Target, a hotdog fold thioesterase from Rhodospirillales: MSEIQPHDSEADIRRLAERDELARLLGVELVEGGPGRCVLRMAILRQHLNFYGGGHGGTLFAFADMAFGLASNSRGHIAFGIDAHIAYFVGVREGDVLYARASELNRSRRLGTYRIEIERQDGIRVASFTGTVHITEKPVV

Starting nanobody, numbered sequentially rather than by an antibody scheme: QVQLVESGGGLVQVGGSLRLSCVVSGSTFSNAVVGWYRQAPGKRREMVADILGNGRTYYAGSVKGRFTISRDNAKKTSYLQMNNVKPEDTGVYYCRLIPSPGYWGQGTQVTVSS

Computed backbone of the complex, before any changes:
Amino acid sequence: MSEIQPHDSEADIRRLAERDELARLLGVELVEGGPGRCVLRMAILRQHLNFYGGGHGGTLFAFADMAFGLASNSRGHIAFGIDAHIAYFVGVREGDVLYARASELNRSRRLGTYRIEIERQDGIRVASFTGTVHITEKPVV
Amino acid sequence: QVQLVESGGGLVQVGGSLRLSCVVSGSTFSNAVVGWYRQAPGKRREMVADILGNGRTYYAGSVKGRFTISRDNAKKTSYLQMNNVKPEDTGVYYCRLIPSPGYWGQGTQVTVSS
Repeated sequence: MSEIQPHDSEADIRRLAERDELARLLGVELVEGGPGRCVLRMAILRQHLNFYGGGHGGTLFAFADMAFGLASNSRGHIAFGIDAHIAYFVGVREGDVLYARASELNRSRRLGTYRIEIERQDGIRVASFTGTVHITEKPVV
Repeated sequence: QVQLVESGGGLVQVGGSLRLSCVVSGSTFSNAVVGWYRQAPGKRREMVADILGNGRTYYAGSVKGRFTISRDNAKKTSYLQMNNVKPEDTGVYYCRLIPSPGYWGQGTQVTVSS
């Protein structure tokens, strides 16, 4: 592990995604990952709904947060979220299929900023999430 | 009743090509998301590719650039073109309309040999 090998962001993302029990509970699946980026998919089922039968805002936040965590931890160092904001644009309903796309807006030695866009299967933008991580010196394991 | 039938699997040499088909019956196809999945022995079933009703596609990183998903709405069929296959592509391939019931069909076996 301490050998001089190129960092493999996709492998790290896949390994980390497999450990996420909340993602498993919510039915979140990894589509792809790379340095500072990933794509997740989640089908909206009955357990994802709020008390009015629409997609639960907390579920959408969790979905975006998972993409945020994977993308920010994809470059070899452990990173922890220190802030996050989500704006909800369009409601979703049972049967919708959502994609969360994480991209890195900026990364310094100690701070990273990420945007996660959630879109529905018909291309409609559902929500936008922005978050900041603190990047530690510890390697991702 | 929705039925999805995968076909086109078989033995293919490393670096070769194979085309899988998924024929759907008993459902409205044109607006559905079609997903292809695969499962190697002892591994979790993993997403391979999605094609949305509007033709937009997503690919797993491990197959991007080598596999192409397409659809023919008139025939209610999705295709998975597998090029430059590798040993790690061996497994049973499944298609589904997403979201689908928690039911998986038989799939179609792809075996990559050197």

All structures and outcomes here are model predictions, and none has been tested experimentally.

## Round 1: D50W

The binder's Asp50, in CDR2, lies against the target's Arg41, forms a salt bridge with it and hydrogen-bonds to the target's Tyr99. With tryptophan there, the design ranks worse. The model finds no reliable pose, probably because a bulky, neutral ring cannot replace a carboxylate beside arginine.

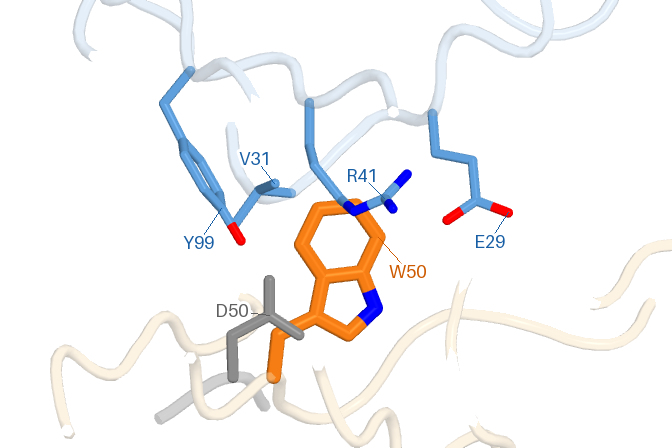
D50W near the target's Arg41 and Tyr99, with the old side chain in gray, the new one in orange and target residues in blue. These views use one predicted model apiece and draw its polar contacts as dashes; a bond that most other predictions lack is treated as absent in the text.

## Round 2: L52Y and Y58F

Both mutations are in CDR2. Leu52 rests on the target's Tyr99 and Gln121, while Tyr58 covers the target's Val39 and Tyr99 and hydrogen-bonds to Glu119. The pair comes out far behind in the prediction, with an uncertain binding mode. Crowding at position 52 is plausible, but cannot be separated from the loss of the hydroxyl at 58.

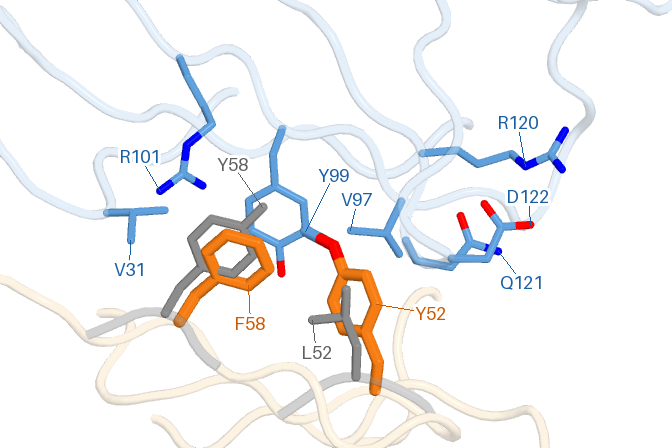
L52Y and Y58F with the target's Val31, Tyr99, Arg101 and Gln121.

## Round 3: Y58K and Y59G

These mutations replace the well-packed Tyr58 and its neighbor Tyr59, which only grazes the target's Val31 and Glu32. Predicted affinity decreases sharply, and no dependable pose emerges. Lysine lacks a flat face to lay on the target's strands, and glycine may loosen the binder's backbone; either could be responsible.

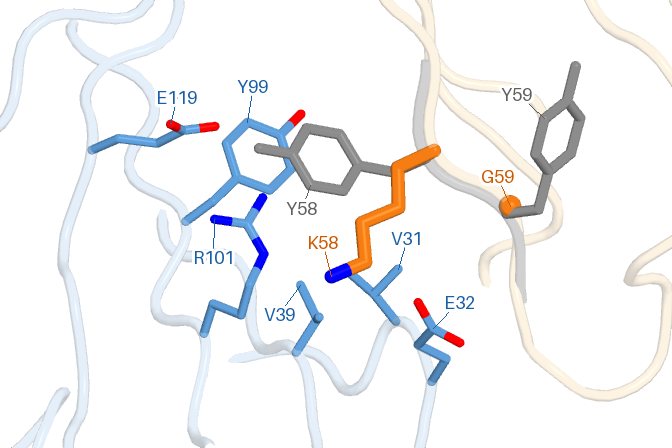
Y58K and Y59G laid onto the parent's pose, near the target's Val31, Glu32, Val39 and Tyr99.

## Round 4: D50H

Histidine replaces Asp50, the partner of the target's Arg41 and Tyr99. The result is a large predicted loss, without a settled pose. Histidine can form hydrogen bonds, but it is larger and offers arginine no negative charge, which likely matters here.

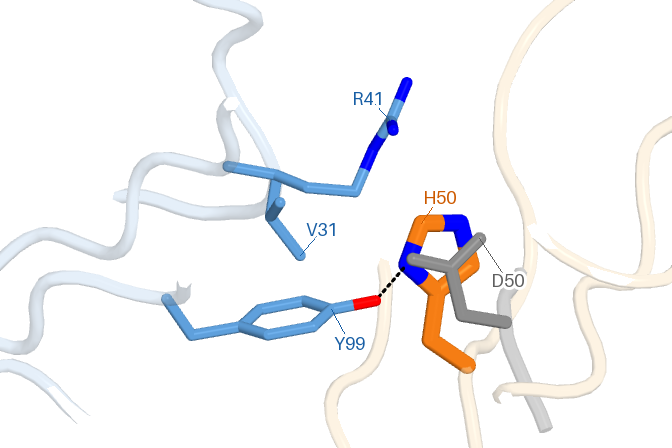
D50H beside the target's Val31, Arg41 and Tyr99.

## Round 5: R56M

Arg56, in CDR2, forms a salt bridge with the target's Glu119 but also sits near the like charge of its Arg101. The variant ranks about level with the parent, which is kept. Methionine just brushes Glu119, and the binder's Tyr58 loses its hydrogen bond to that residue. Relief from repulsion may offset the lost attractions.

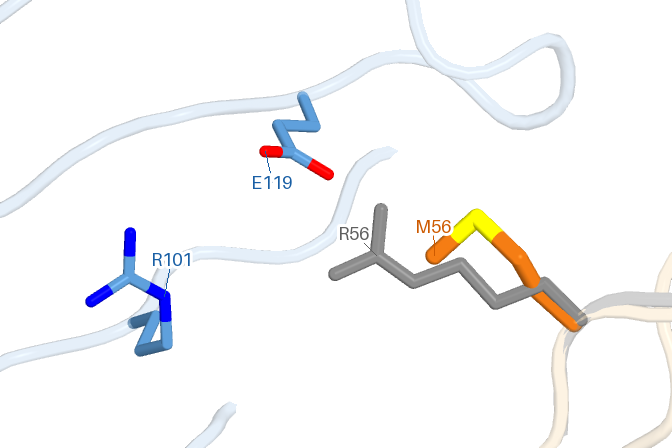
R56M with the target's Arg101 and Glu119.

## Round 6: N54G

The binder's Asn54, in CDR2, makes only light contact with the target's Asp122. The glycine variant is inferior by the score and cannot be placed with confidence. So faint a contact hardly explains the loss; added loop flexibility might.

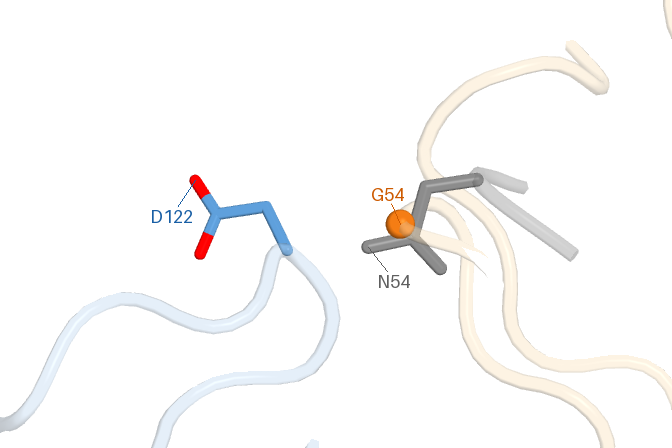
N54G next to the target's Asp122.

## Round 7: D50Y and Y59L

Asp50 gives up its bonds to the target's Arg41 and Tyr99, and Tyr59 its marginal contact with the target's Val31 and Glu32. This design ranks far worse, and its pose is unresolved. Given the earlier single mutations, removing the aspartate is the likelier cause, though Y59L is not tested alone.

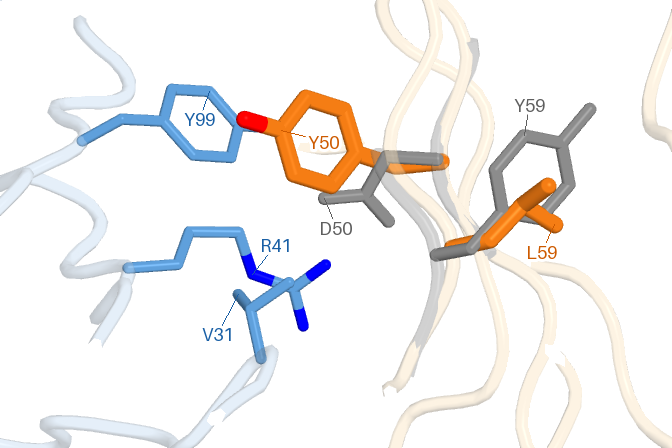
D50Y and Y59L overlaid on the parent's pose, near the target's Val31, Arg41 and Tyr99.

## Round 8: D50N

Asparagine turns the Asp50 carboxylate, which faces the target's Arg41 and Tyr99, into an amide. Predicted affinity decreases steeply, and no trustworthy complex forms. Because size and shape hardly change, this is strong evidence that the negative charge itself matters.

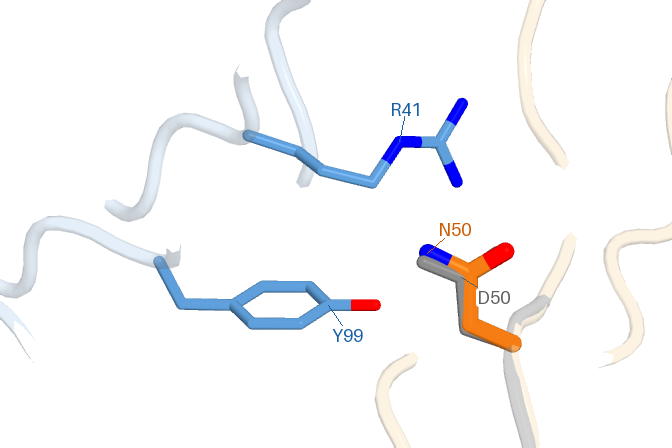
D50N placed on the parent's pose, with the target's Arg41 and Tyr99.

## Round 9: L52I and N54S

Leu52 sits on the target's Tyr99 and Gln121, and Asn54 lies at the edge of the target's Asp122. Together the mutations bring a large predicted loss and leave the pose in doubt. Isoleucine branches closer to the backbone than leucine and may fit poorly, but this round cannot apportion the blame.

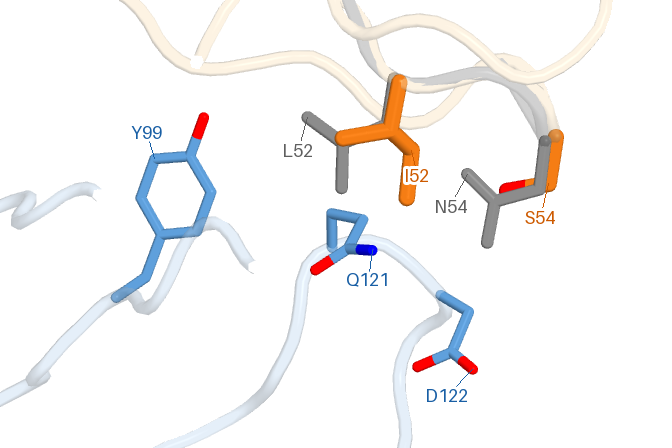
L52I and N54S superimposed on the parent's pose, near the target's Tyr99, Gln121 and Asp122.

## Round 10: R56L

Leucine takes the place of Arg56, between the target's attracting Glu119 and repelling Arg101. The prediction is essentially unchanged, so the parent stays. Leu56 makes no lasting contact, and the binder's Tyr58 again loses its hydrogen bond to Glu119. Neither that bond nor the salt bridge appears essential.

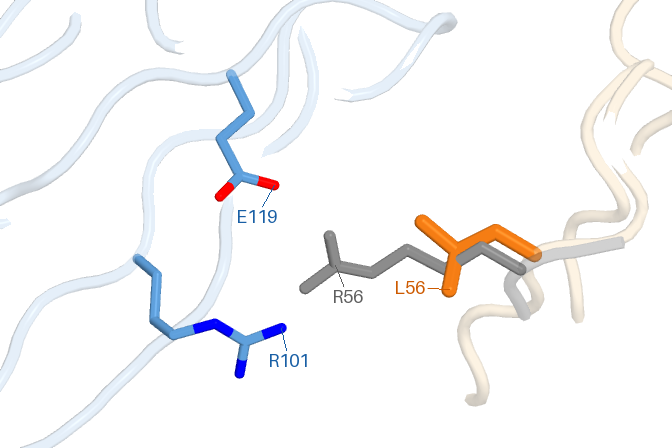
R56L with the target's Arg101 and Glu119.

## Round 11: D50P and Y59A

Proline replaces Asp50, anchored to the target's Arg41 and Tyr99, while alanine replaces Tyr59, at the fringe of the target's Val31 and Glu32. The variant falls far behind in the prediction and has no convincing pose. The missing charge could suffice, and proline may also distort the binder's strand.

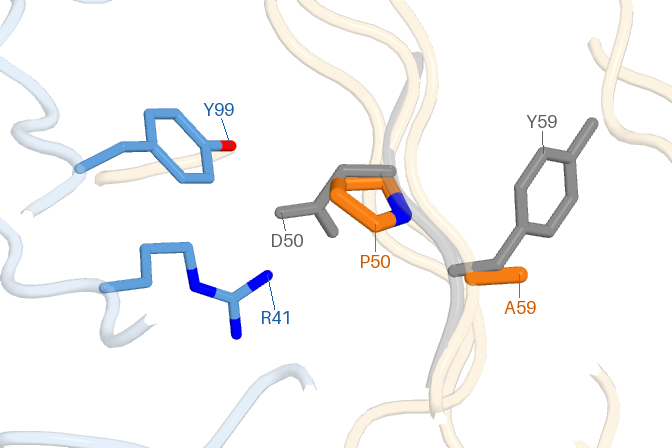
D50P and Y59A mapped onto the parent's pose, beside the target's Arg41 and Tyr99.

## Round 12: V33F

Val33, in CDR1, nestles against the target's Val97 and Gln121. Phenylalanine ranks far worse, and the model cannot settle on a pose. Both side chains are hydrophobic, so the likely problem is too little room for a ring.

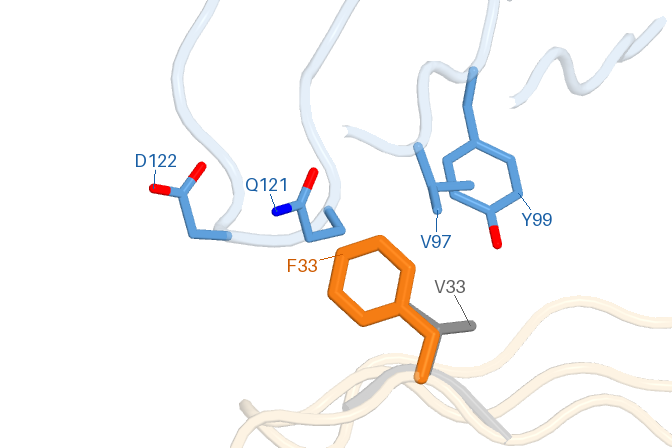
V33F laid onto the parent's pose, among the target's Val97, Tyr99, Gln121 and Asp122.

## Round 13: A32T and P99G

Ala32, in CDR1, has no consistent contact with the target, while the binder's Pro99, in CDR3, presses on the target's Ala43 and Gly95. Predicted affinity increases, and this design becomes the parent.

Thr32 still makes no stable contact, and Gly99 only skims the target's Ala43 and Val97. Elsewhere, the binder's Arg96 gains a salt bridge to the target's Glu29, although it also nears the like-charged Arg41. The binder's Ile98 now packs against Arg41, while Asp50 stops packing there but keeps its salt bridge. The framework's Arg44 is no longer near the target's Arg24. A more flexible CDR3 may allow this rearrangement, but neither mutation can be credited alone.

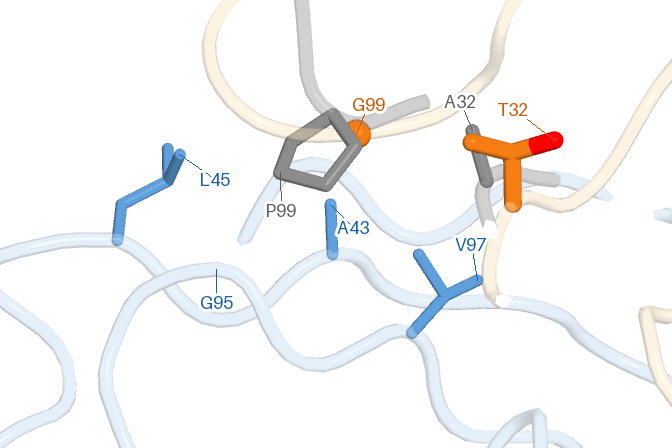
A32T and P99G with the target's Ala43, Leu45, Gly95 and Val97.

## Round 14: Y59R and S100D

Tyr59 lightly touches the target's Val31 and Glu32, and Ser100, in CDR3, does the same with the target's Ile44, Leu45 and Gly95. There is no clear predicted gain or loss, and neither mutation is kept. Arg59 remains peripheral, while Asp100 packs against the target's Leu45 but approaches its negative Glu94. The binder's Asp50 regains packing on the target's Arg41, and its Arg44 again nears the target's Arg24. Added packing and repulsion may cancel.

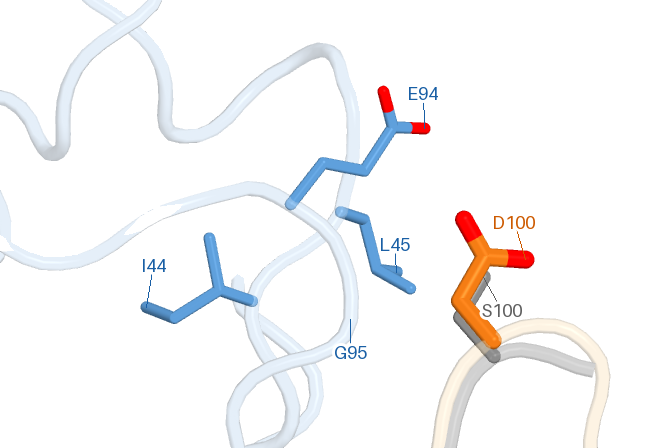
S100D with the target's Ile44, Leu45, Glu94 and Gly95.

## Round 15: N54S

In the current parent, Asn54 rests against the target's Asp122. Serine is superior by the score and is carried forward. Ser54 keeps that contact, and its backbone and that of the binder's Gly53 now hydrogen-bond to the backbone of the target's Gln121. The binder's Val33 gains packing on the target's Tyr99, and Tyr58 on its Arg101.

A smaller side chain probably lets the loops meet more closely, without the looseness of glycine. This also casts suspicion on L52I in round 9, although the parent differed then.

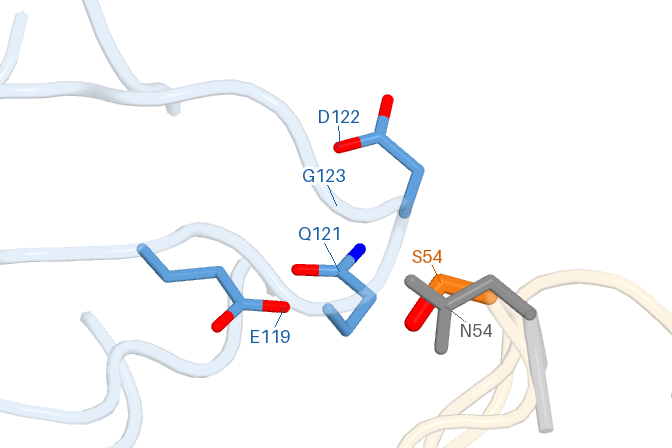
N54S beside the target's Glu119, Gln121, Asp122 and Gly123.

## Round 16: D50G

Glycine removes the Asp50 side chain, still bonded to the target's Arg41 and Tyr99. The design ranks far worse and has no reliable pose, so the parent stands. Large, similar-sized and tiny replacements have all lost ground, pointing to the carboxylate they all lack.

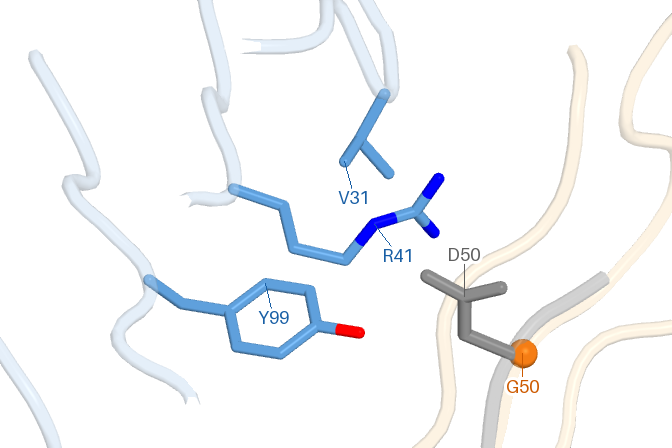
D50G overlaid on the parent's pose, near the target's Val31, Arg41 and Tyr99.

## The resulting design

The best design comes from round 15 and carries A32T, N54S and P99G. It ranks far better than the starting nanobody, and its predicted interface is moderately confident.

Its sequence is: QVQLVESGGGLVQVGGSLRLSCVVSGSTFSNTVVGWYRQAPGKRREMVADILGSGRTYYAGSVKGRFTISRDNAKKTSYLQMNNVKPEDTGVYYCRLIGSPGYWGQGTQVTVSS

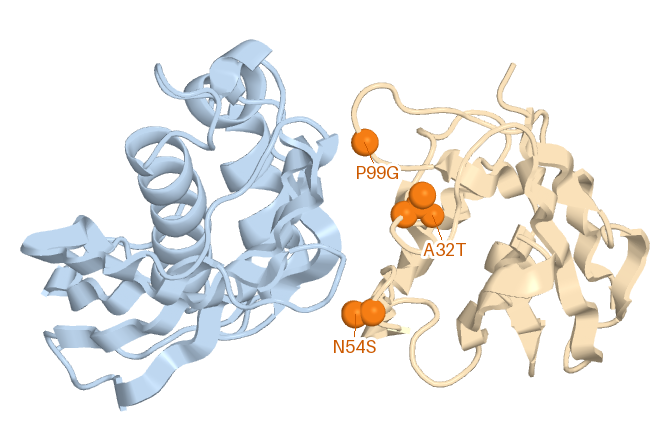
The final complex, with the target in pale blue, the binder in pale orange and the side chains that differ from the start as orange spheres.

## What this target wants

The predictions favor, above all, aspartate at binder position 50, paired with the target's Arg41 and Tyr99. Around it, the binder's Val33, Leu52, Tyr58 and Ile98 cover the target's exposed strands, including Val39, Val97 and Tyr99. Compact hydrophobic side chains appear to suit positions 33 and 52, and tyrosine 58, though 52 and 58 were changed only in combinations.

Serine is favored at 54, where CDR2 meets the backbone of the target's Gln121. Thr32 and Gly99 are favored as a pair, accompanied by a salt bridge from the binder's Arg96 to the target's Glu29. Further modelled salt bridges, not probed by mutation, join the binder's Arg44 and Lys64 to the target's Glu18 and Glu32, respectively. Position 56 tolerates methionine or leucine without benefit.

The predictions argue against neutral residues at 50, a bulky ring at 33 and glycine at 54, and suggest caution in altering Leu52 or stripping the ring from Tyr58.